The target was an ester cyclase from Parvibaculaceae, possibly a single domain of the protein.

Target sequence: MDMHNFAKTAQTAFNARDIKTLATQWADDLEYLGPDGAPVTGKEHSIAREEAIWAGVPDIKVSLTCFTAEGDRGVLQGTMSGTHTGTLSTADGTFPPTGKKVVIDFVALFDFENGLAKRERVYYDRAALAAQLTGA

Starting nanobody (VHH), numbered sequentially along the chain: QVKLEESGGGLVQAGGSLRLSCAASGSISSIFQYGWFRQAPGKEREFVADIKVSDDSTYYADSVKGRFTIYRDNYKNTVYLQMNSLKPEDTAVYYCNANDRKKGKAYWGQGTQVTVSS

Predicted complex (target, then binder):
Amino acid sequence: MDMHNFAKTAQTAFNARDIKTLATQWADDLEYLGPDGAPVTGKEHSIAREEAIWAGVPDIKVSLTCFTAEGDRGVLQGTMSGTHTGTLSTADGTFPPTGKKVVIDFVALFDFENGLAKRERVYYDRAALAAQLTGA
Amino acid sequence: QVKLEESGGGLVQAGGSLRLSCAASGSISSIFQYGWFRQAPGKEREFVADIKVSDDSTYYADSVKGRFTIYRDNYKNTVYLQMNSLKPEDTAVYYCNANDRKKGKAYWGQGTQVTVSS
């Protein structure tokens, strides 16, 4: 798997709000597992998740800092940052706008099949994000 | 490039009303949401209200629900905040916000002062 090209495409498309290009890298039955541990199958759910992020943090940018692969398994590391000026819908609930700056460090693991992402598992510190949004 | 110009702030007695205006100009065709935030002296900026461009659906902070109304005039590209039953704790600088998720931008006005005397 060309993890460099996968990561470059993902970063460029995310930051350009180009959901069509982002989704070209996903299998139709992409399985997503976030920090809440509730797996969801179907790339339409990943499309909706990205659009919910853009709605809640409209100026969000992703910066990928590390990427590596072995065979059909890959890892991305990065940071998302922006201002919480919209309603942010997450698996943990709906958060009304706060106007606060948010910074999320994350790791995403991928399993690839036929050159497409078939499984994605994402890790980030949920408590750290909640503290930024609530001031705790 | 988007420009937001607030007006309508001022001094008002508790229980009174004011209407804030935010005129949007420039590259506004992909703005999906307008909002109002406020900042009182010594406090962090906080959310007041927002309105979605697609269907005019609104959302309010609990502290202003029932007293404040956000609405827009699409032909004038202007967002309003009608503030009724004003309280001294509503005293703040009020900022207009416009969000463009397609361009990945959040725009802010310069702010307008609202002072509620008791």

All structures and binding changes here came from a computational model evaluating predicted interfaces, and none was measured.

## Step 1: position 59

Binder tyrosine 59, in CDR2, was changed to lysine. Its ring had rested against target Pro96 and Pro97. Predicted binding was weaker, and the starting design remained the parent. The variant could not be placed reliably, but a flexible, charged chain probably suited the prolines less well than a flat ring.

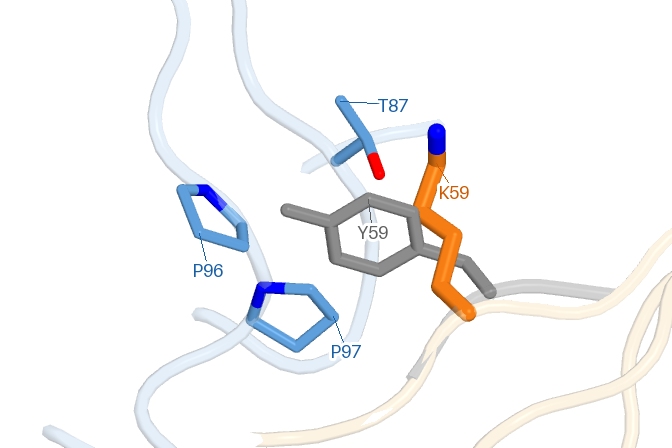
Tyrosine 59 to lysine, with the old side chain in gray, the new one in orange and target Thr87, Pro96 and Pro97 in blue. The close-ups each come from a single predicted structure, whose polar contacts are dashed; some don't hold up in repeat predictions, and the text doesn't count them.

## Step 2: position 99

In the binder's CDR3, asparagine 99 to phenylalanine replaced a residue that lay against target Pro58 and hydrogen-bonded to target Thr85, including its backbone. The variant ranked far worse. Its pose was uncertain, though phenylalanine cannot make an amide's hydrogen bonds and may also have been too bulky.

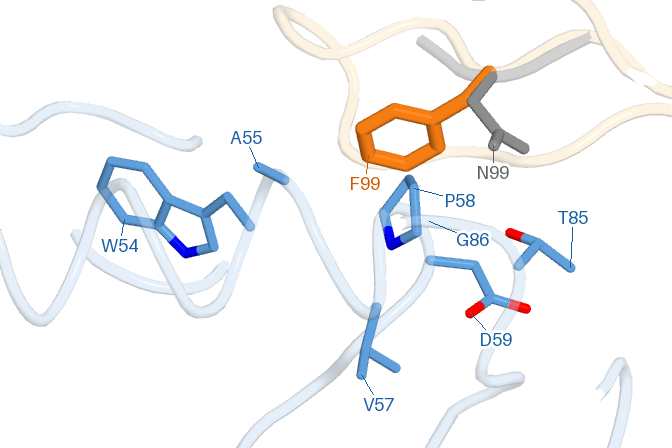
Asparagine 99 to phenylalanine, overlaid on the parent's pose near target Pro58, Asp59 and Thr85.

## Step 3: positions 50, 97 and 101

The binder received aspartate 50 to glutamate, asparagine 97 to aspartate and arginine 101 to histidine. Asp50 had grazed target Pro97, and Asn97 target Thr85, while Arg101 leaned on target Trp54 and made a backbone hydrogen bond to target Arg17. Predicted affinity decreased sharply. No dependable pose emerged, and the loss could not be assigned to one substitution.

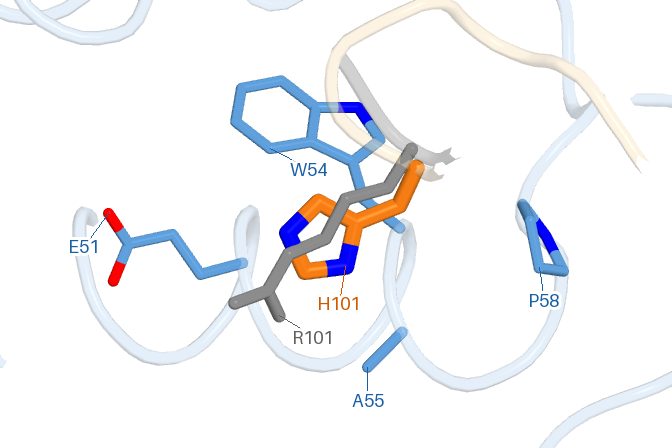
Arginine 101 to histidine beside target Glu51, Trp54, Ala55 and Pro58.

## Step 4: position 106

Binder alanine 106, a CDR3 residue sitting against target Asp59, was changed to leucine. This came out far behind in the prediction. The new contacts were unresolved, but leucine may have reached too far for the available space.

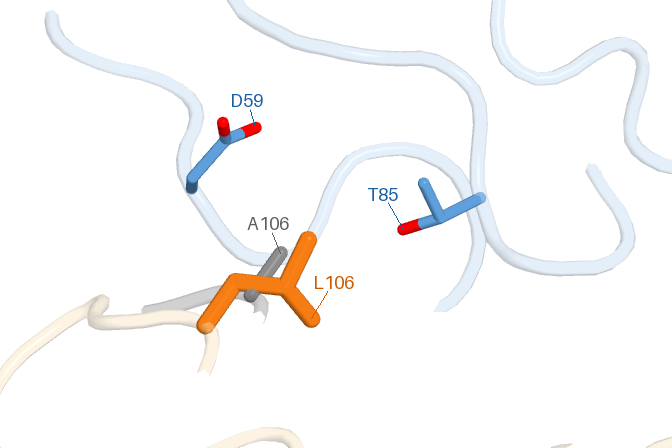
Alanine 106 to leucine near target Asp59 and Thr85.

## Step 5: position 102

Lysine 102 to methionine removed a charge from the binder's CDR3, where it had only brushed target Ala16 and Arg17. The variant was far inferior by the score and had no trustworthy pose. Such faint original contacts did not explain the loss.

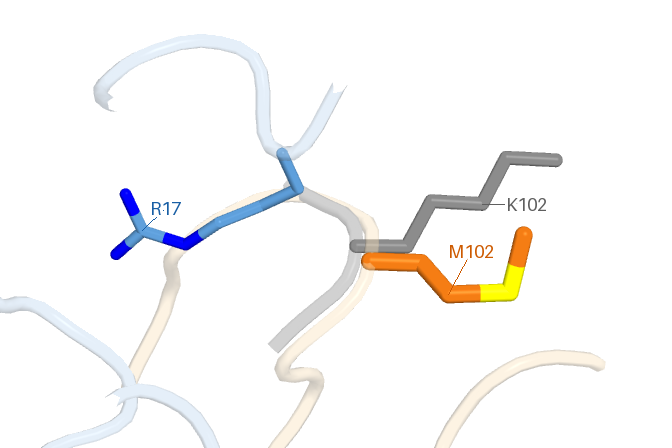
Lysine 102 to methionine near target Arg17.

## Step 6: position 59

Tyrosine 59 to aspartate replaced the binder's ring over target Pro96 and Pro97. Predicted binding was much weaker. Although the geometry was uncertain, a short carboxylate would be expected to cover the prolines poorly and to favor water over their nonpolar faces.

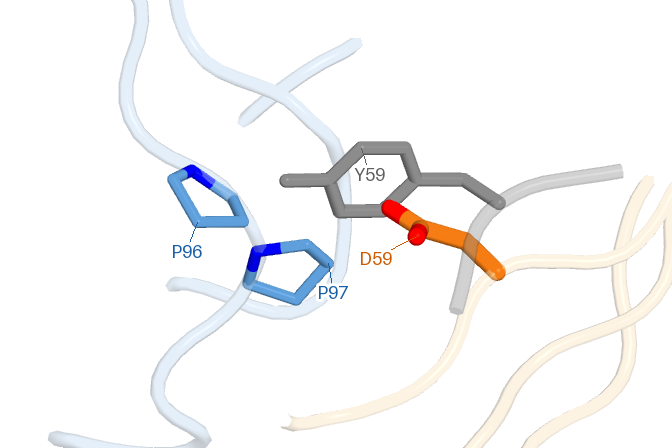
Tyrosine 59 to aspartate beside target Pro96 and Pro97.

## Step 7: position 100

Binder aspartate 100, in CDR3 and in marginal contact with target Pro58, was changed to tyrosine. It ranked far worse, with no reliable placement. The contacts offered little explanation, though aspartate may have helped shape the loop.

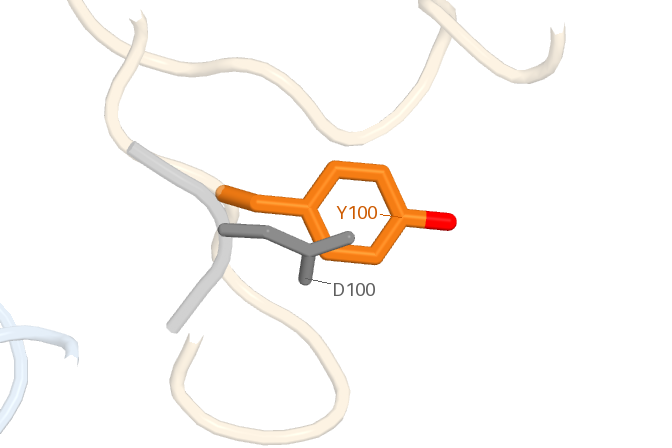
Aspartate 100 to tyrosine, with no target residue close enough to be drawn.

## Step 8: positions 97, 100 and 105

This step combined asparagine 97 to arginine, aspartate 100 to asparagine and lysine 105 to glutamate in the binder's CDR3. Asn97 had lightly touched target Thr85, Asp100 target Pro58, and Lys105 target Pro58 and Asp59. Predicted affinity decreased greatly. All three substitutions altered charge, but the pose was uncertain and their effects could not be separated.

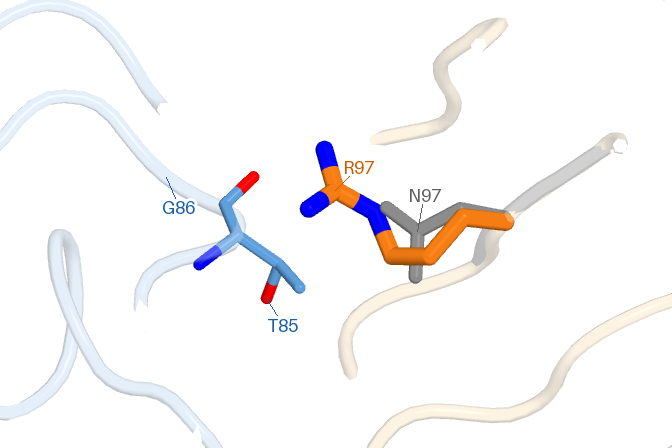
Asparagine 97 to arginine, overlaid on the parent's pose near target Thr85 and Gly86.

## Step 9: position 104

Glycine 104 to alanine added a methyl group where the binder's CDR3 skimmed target Arg17, Pro58 and Asp59. The design came out well behind in the prediction, without a settled pose. The loop may have needed glycine's backbone freedom, or lacked room for a side chain.

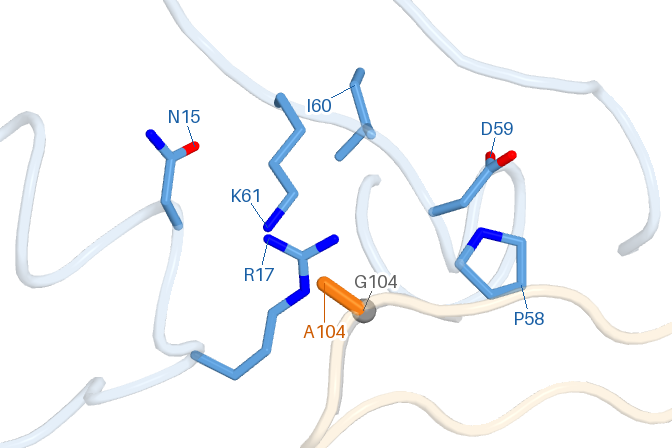
Glycine 104 to alanine among target Asn15, Arg17, Pro58 and Asp59.

## Step 10: position 104

The same binder glycine, beside target Arg17, Pro58 and Asp59, was changed to aspartate. Predicted binding was far weaker. No salt bridge to target Arg17 could be established from the uncertain pose. Since alanine also fared badly, losing glycine was a likelier cause than charge alone.

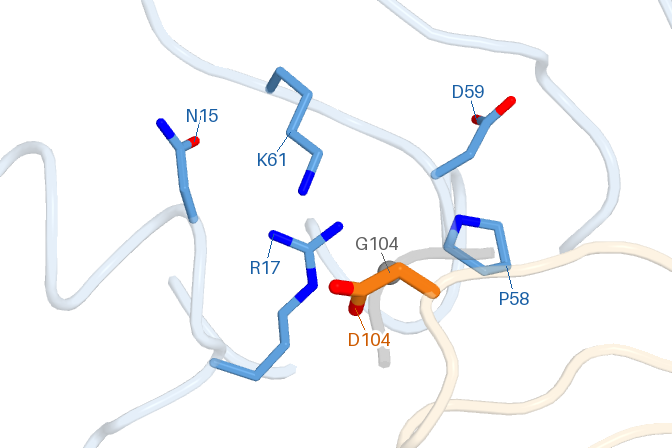
Glycine 104 to aspartate near target Arg17, Pro58, Asp59 and Lys61.

## Step 11: positions 97, 99 and 101

The binder's CDR3 took asparagine 97 to tryptophan, asparagine 99 to serine and arginine 101 to serine. Asn97 had grazed target Thr85, Asn99 had engaged target Thr85 and Pro58, and Arg101 had met target Arg17 and Trp54. The combination was greatly inferior by the score and could not be positioned with confidence. Losing Asn99's hydrogen bonds would fit step 2, but no cause was isolated.

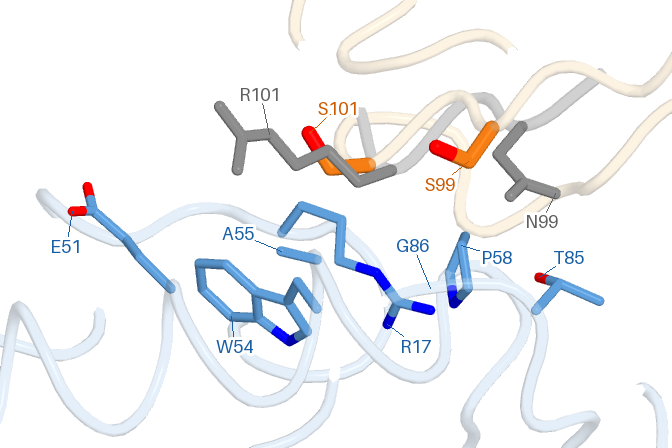
Arginine 101 to serine and asparagine 99 to serine near target Arg17, Trp54, Pro58 and Thr85.

## Step 12: positions 33, 100 and 106

Glutamine 33 to phenylalanine, in the binder's CDR1, accompanied aspartate 100 to leucine and alanine 106 to leucine. Gln33 had hydrogen-bonded to the backbone of target Thr85, Asp100 had brushed target Pro58, and Ala106 had rested on target Asp59. The variant ranked far worse, and its contacts were unresolved. Leu106 alone had already been costly, so this revealed little about the other two.

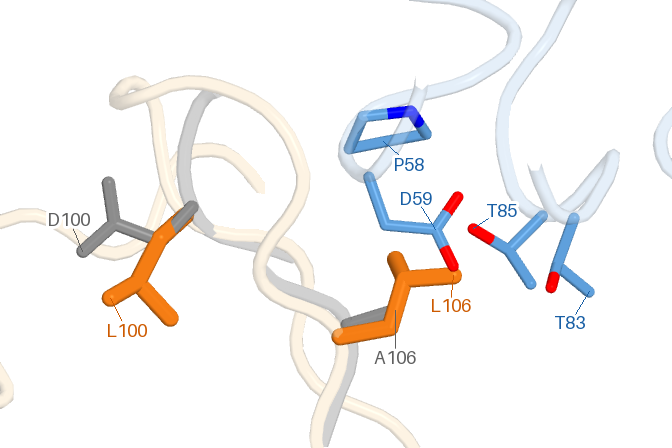
Alanine 106 to leucine and aspartate 100 to leucine, overlaid on the parent's pose near target Pro58, Asp59 and Thr85.

## Step 13: position 101

Binder arginine 101, which lay against target Trp54 and made a backbone hydrogen bond to target Arg17, was changed to leucine. Predicted affinity decreased steeply, leaving the starting design still the parent. Without a dependable pose, a poor fit for leucine's shape was only one possible explanation.

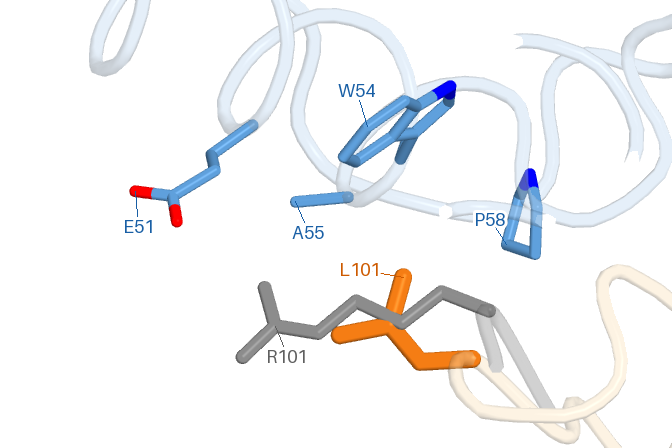
Arginine 101 to leucine beside target Glu51, Trp54, Ala55 and Pro58.

## Step 14: position 106

Alanine 106 to valine enlarged the binder side chain resting on target Asp59. Predicted binding was much stronger, and this became the parent.

Val106 kept target Asp59 and also reached Pro58 and Thr85. Binder Asn99 gained packing against target Thr85, while binder Tyr59 lost target Pro97. Valine branches close to the backbone, so it probably filled a shallow gap that the longer leucine overran.

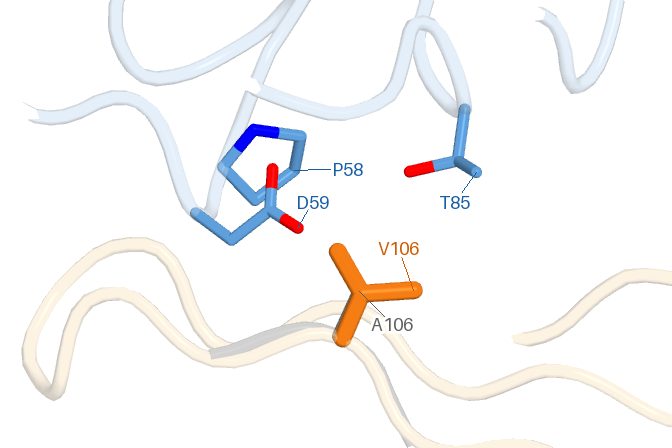
Alanine 106 to valine among target Pro58, Asp59 and Thr85.

## Step 15: position 50

Aspartate 50 to phenylalanine replaced a binder CDR2 residue that scarcely reached target Pro97. The variant ranked better, so Phe50 joined Val106 in the parent.

The ring lay against target Pro97, which likely suited an aromatic face better than a carboxylate. Binder Gln33 also regained the hydrogen bond to target Thr85's backbone seen in the starting design.

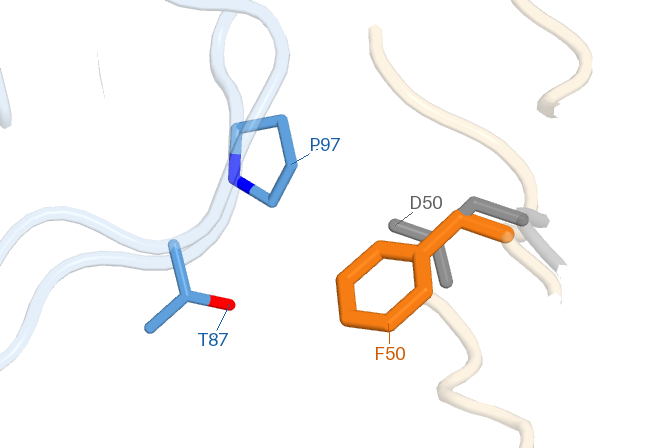
Aspartate 50 to phenylalanine near target Thr87 and Pro97.

## Step 16: position 59

Binder tyrosine 59, now resting on target Pro96 alone, was changed to isoleucine. The result was far inferior by the score, and the parent was kept. Ile59 merely brushed target Thr87, suggesting that hydrophobicity did not replace the ring's reach in this background.

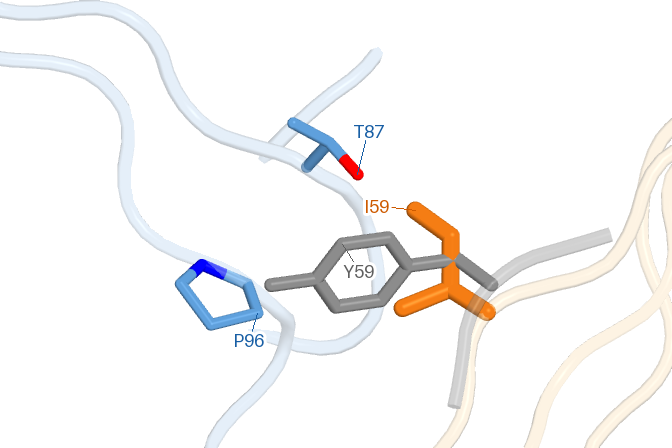
Tyrosine 59 to isoleucine near target Thr87 and Pro96.

## Step 17: position 101

Arginine 101 to valine shortened a binder residue that now touched target Trp54 and Ala55 and retained its backbone hydrogen bond to target Arg17. Predicted affinity was essentially unchanged, and the parent stayed.

Val101 kept only target Trp54, and binder Phe32 lost its packing against target Ala55 and Pro58. Arginine's charge therefore seemed dispensable here. Valine may have fitted better than leucine, although they were tried in different parents.

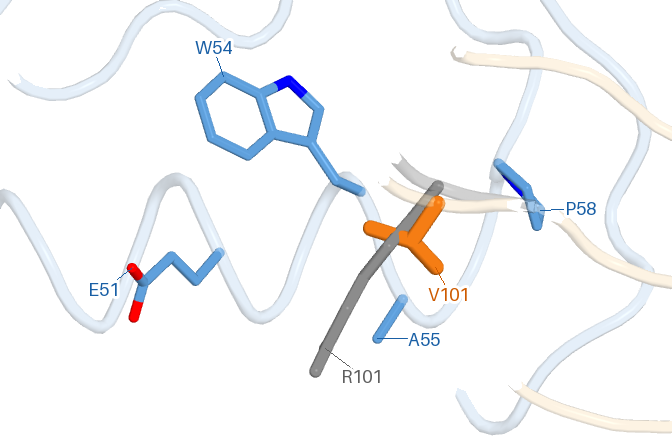
Arginine 101 to valine beside target Glu51, Trp54, Ala55 and Pro58.

## Step 18: positions 32, 59 and 101

Phenylalanine 32 to leucine, in the binder's CDR1, was combined with tyrosine 59 to isoleucine and arginine 101 to valine. Phe32 had covered target Ala55 and Pro58, Tyr59 had touched target Pro96, and Arg101 had met target Arg17, Trp54 and Ala55. The combination came out ahead in the prediction, and all three were kept.

Leu32 made no consistent contact and Ile59 only grazed target Thr87 and Pro96, but Val101 now spanned target Trp54, Ala55 and Pro58. Binder Gln33 moved its hydrogen bond from the backbone of target Thr85 to that of Ala55, and binder Asn97 settled against Thr85. Binder Phe37 lost target Pro97, and binder Val106 lost target Thr85.

The smaller Leu32 may have let Val101 take over the surface Phe32 had covered. It was never tried alone, however, and the contacts did not explain why Ile59 was now tolerated.

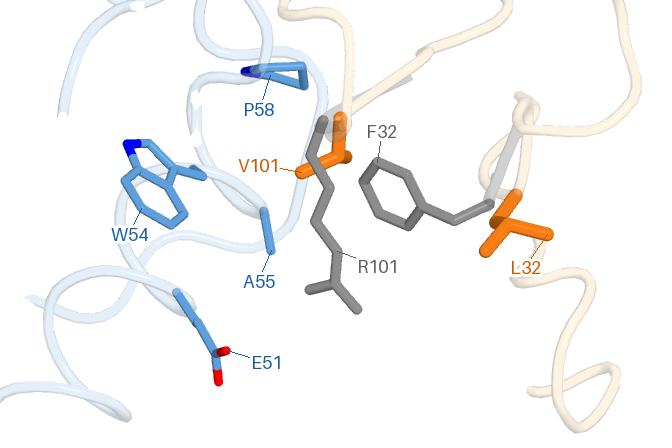
Arginine 101 to valine and phenylalanine 32 to leucine near target Trp54, Ala55 and Pro58.

## What the predictions favored

The best design came from step 18 and ranked far better than the start, with a confidently modelled interface. It carried Leu32, Phe50, Ile59, Val101 and Val106.

Final sequence: QVKLEESGGGLVQAGGSLRLSCAASGSISSILQYGWFRQAPGKEREFVAFIKVSDDSTIYADSVKGRFTIYRDNYKNTVYLQMNSLKPEDTAVYYCNANDVKKGKVYWGQGTQVTVSS

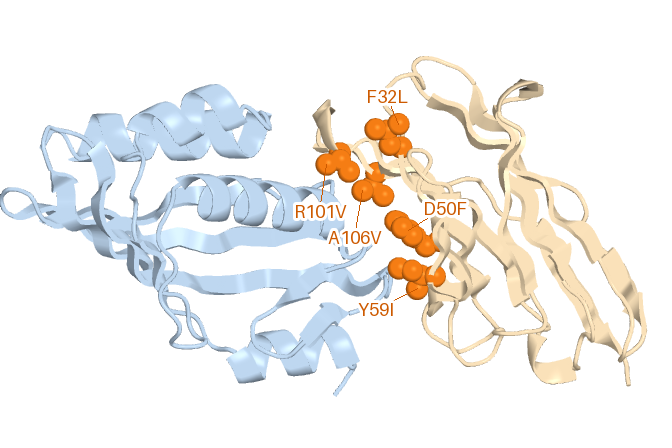
The final complex, with the target in pale blue, the binder in pale orange and side chains that differ from the start as orange spheres.

The predictions favored compact nonpolar side chains around target Pro58. Binder Val106 gave the clearest gain, while Val101 helped cover the neighboring Trp54 and Ala55 as part of a combination. Target Pro97 was well served by aromatic rings, from binder Phe50 and framework Phe47.

Target Thr85 took both hydrogen bonds and packing: binder Asn99 supplied a small amide, with Asn97, Phe37 and Trp108 alongside. Binder Gln33 bonded to the target backbone, and binder Glu44 formed a salt bridge with target Lys100. The framework positions were never varied, so their importance rested on contacts alone.

The predictions disfavored phenylalanine at binder position 99, leucine at 101 or 106, and replacing Tyr59 on its own with lysine, aspartate or isoleucine. They also favored leaving binder Asp100, Lys102 and Gly104 in place: these hardly touched the target, yet every single substitution tried there made predicted binding much weaker.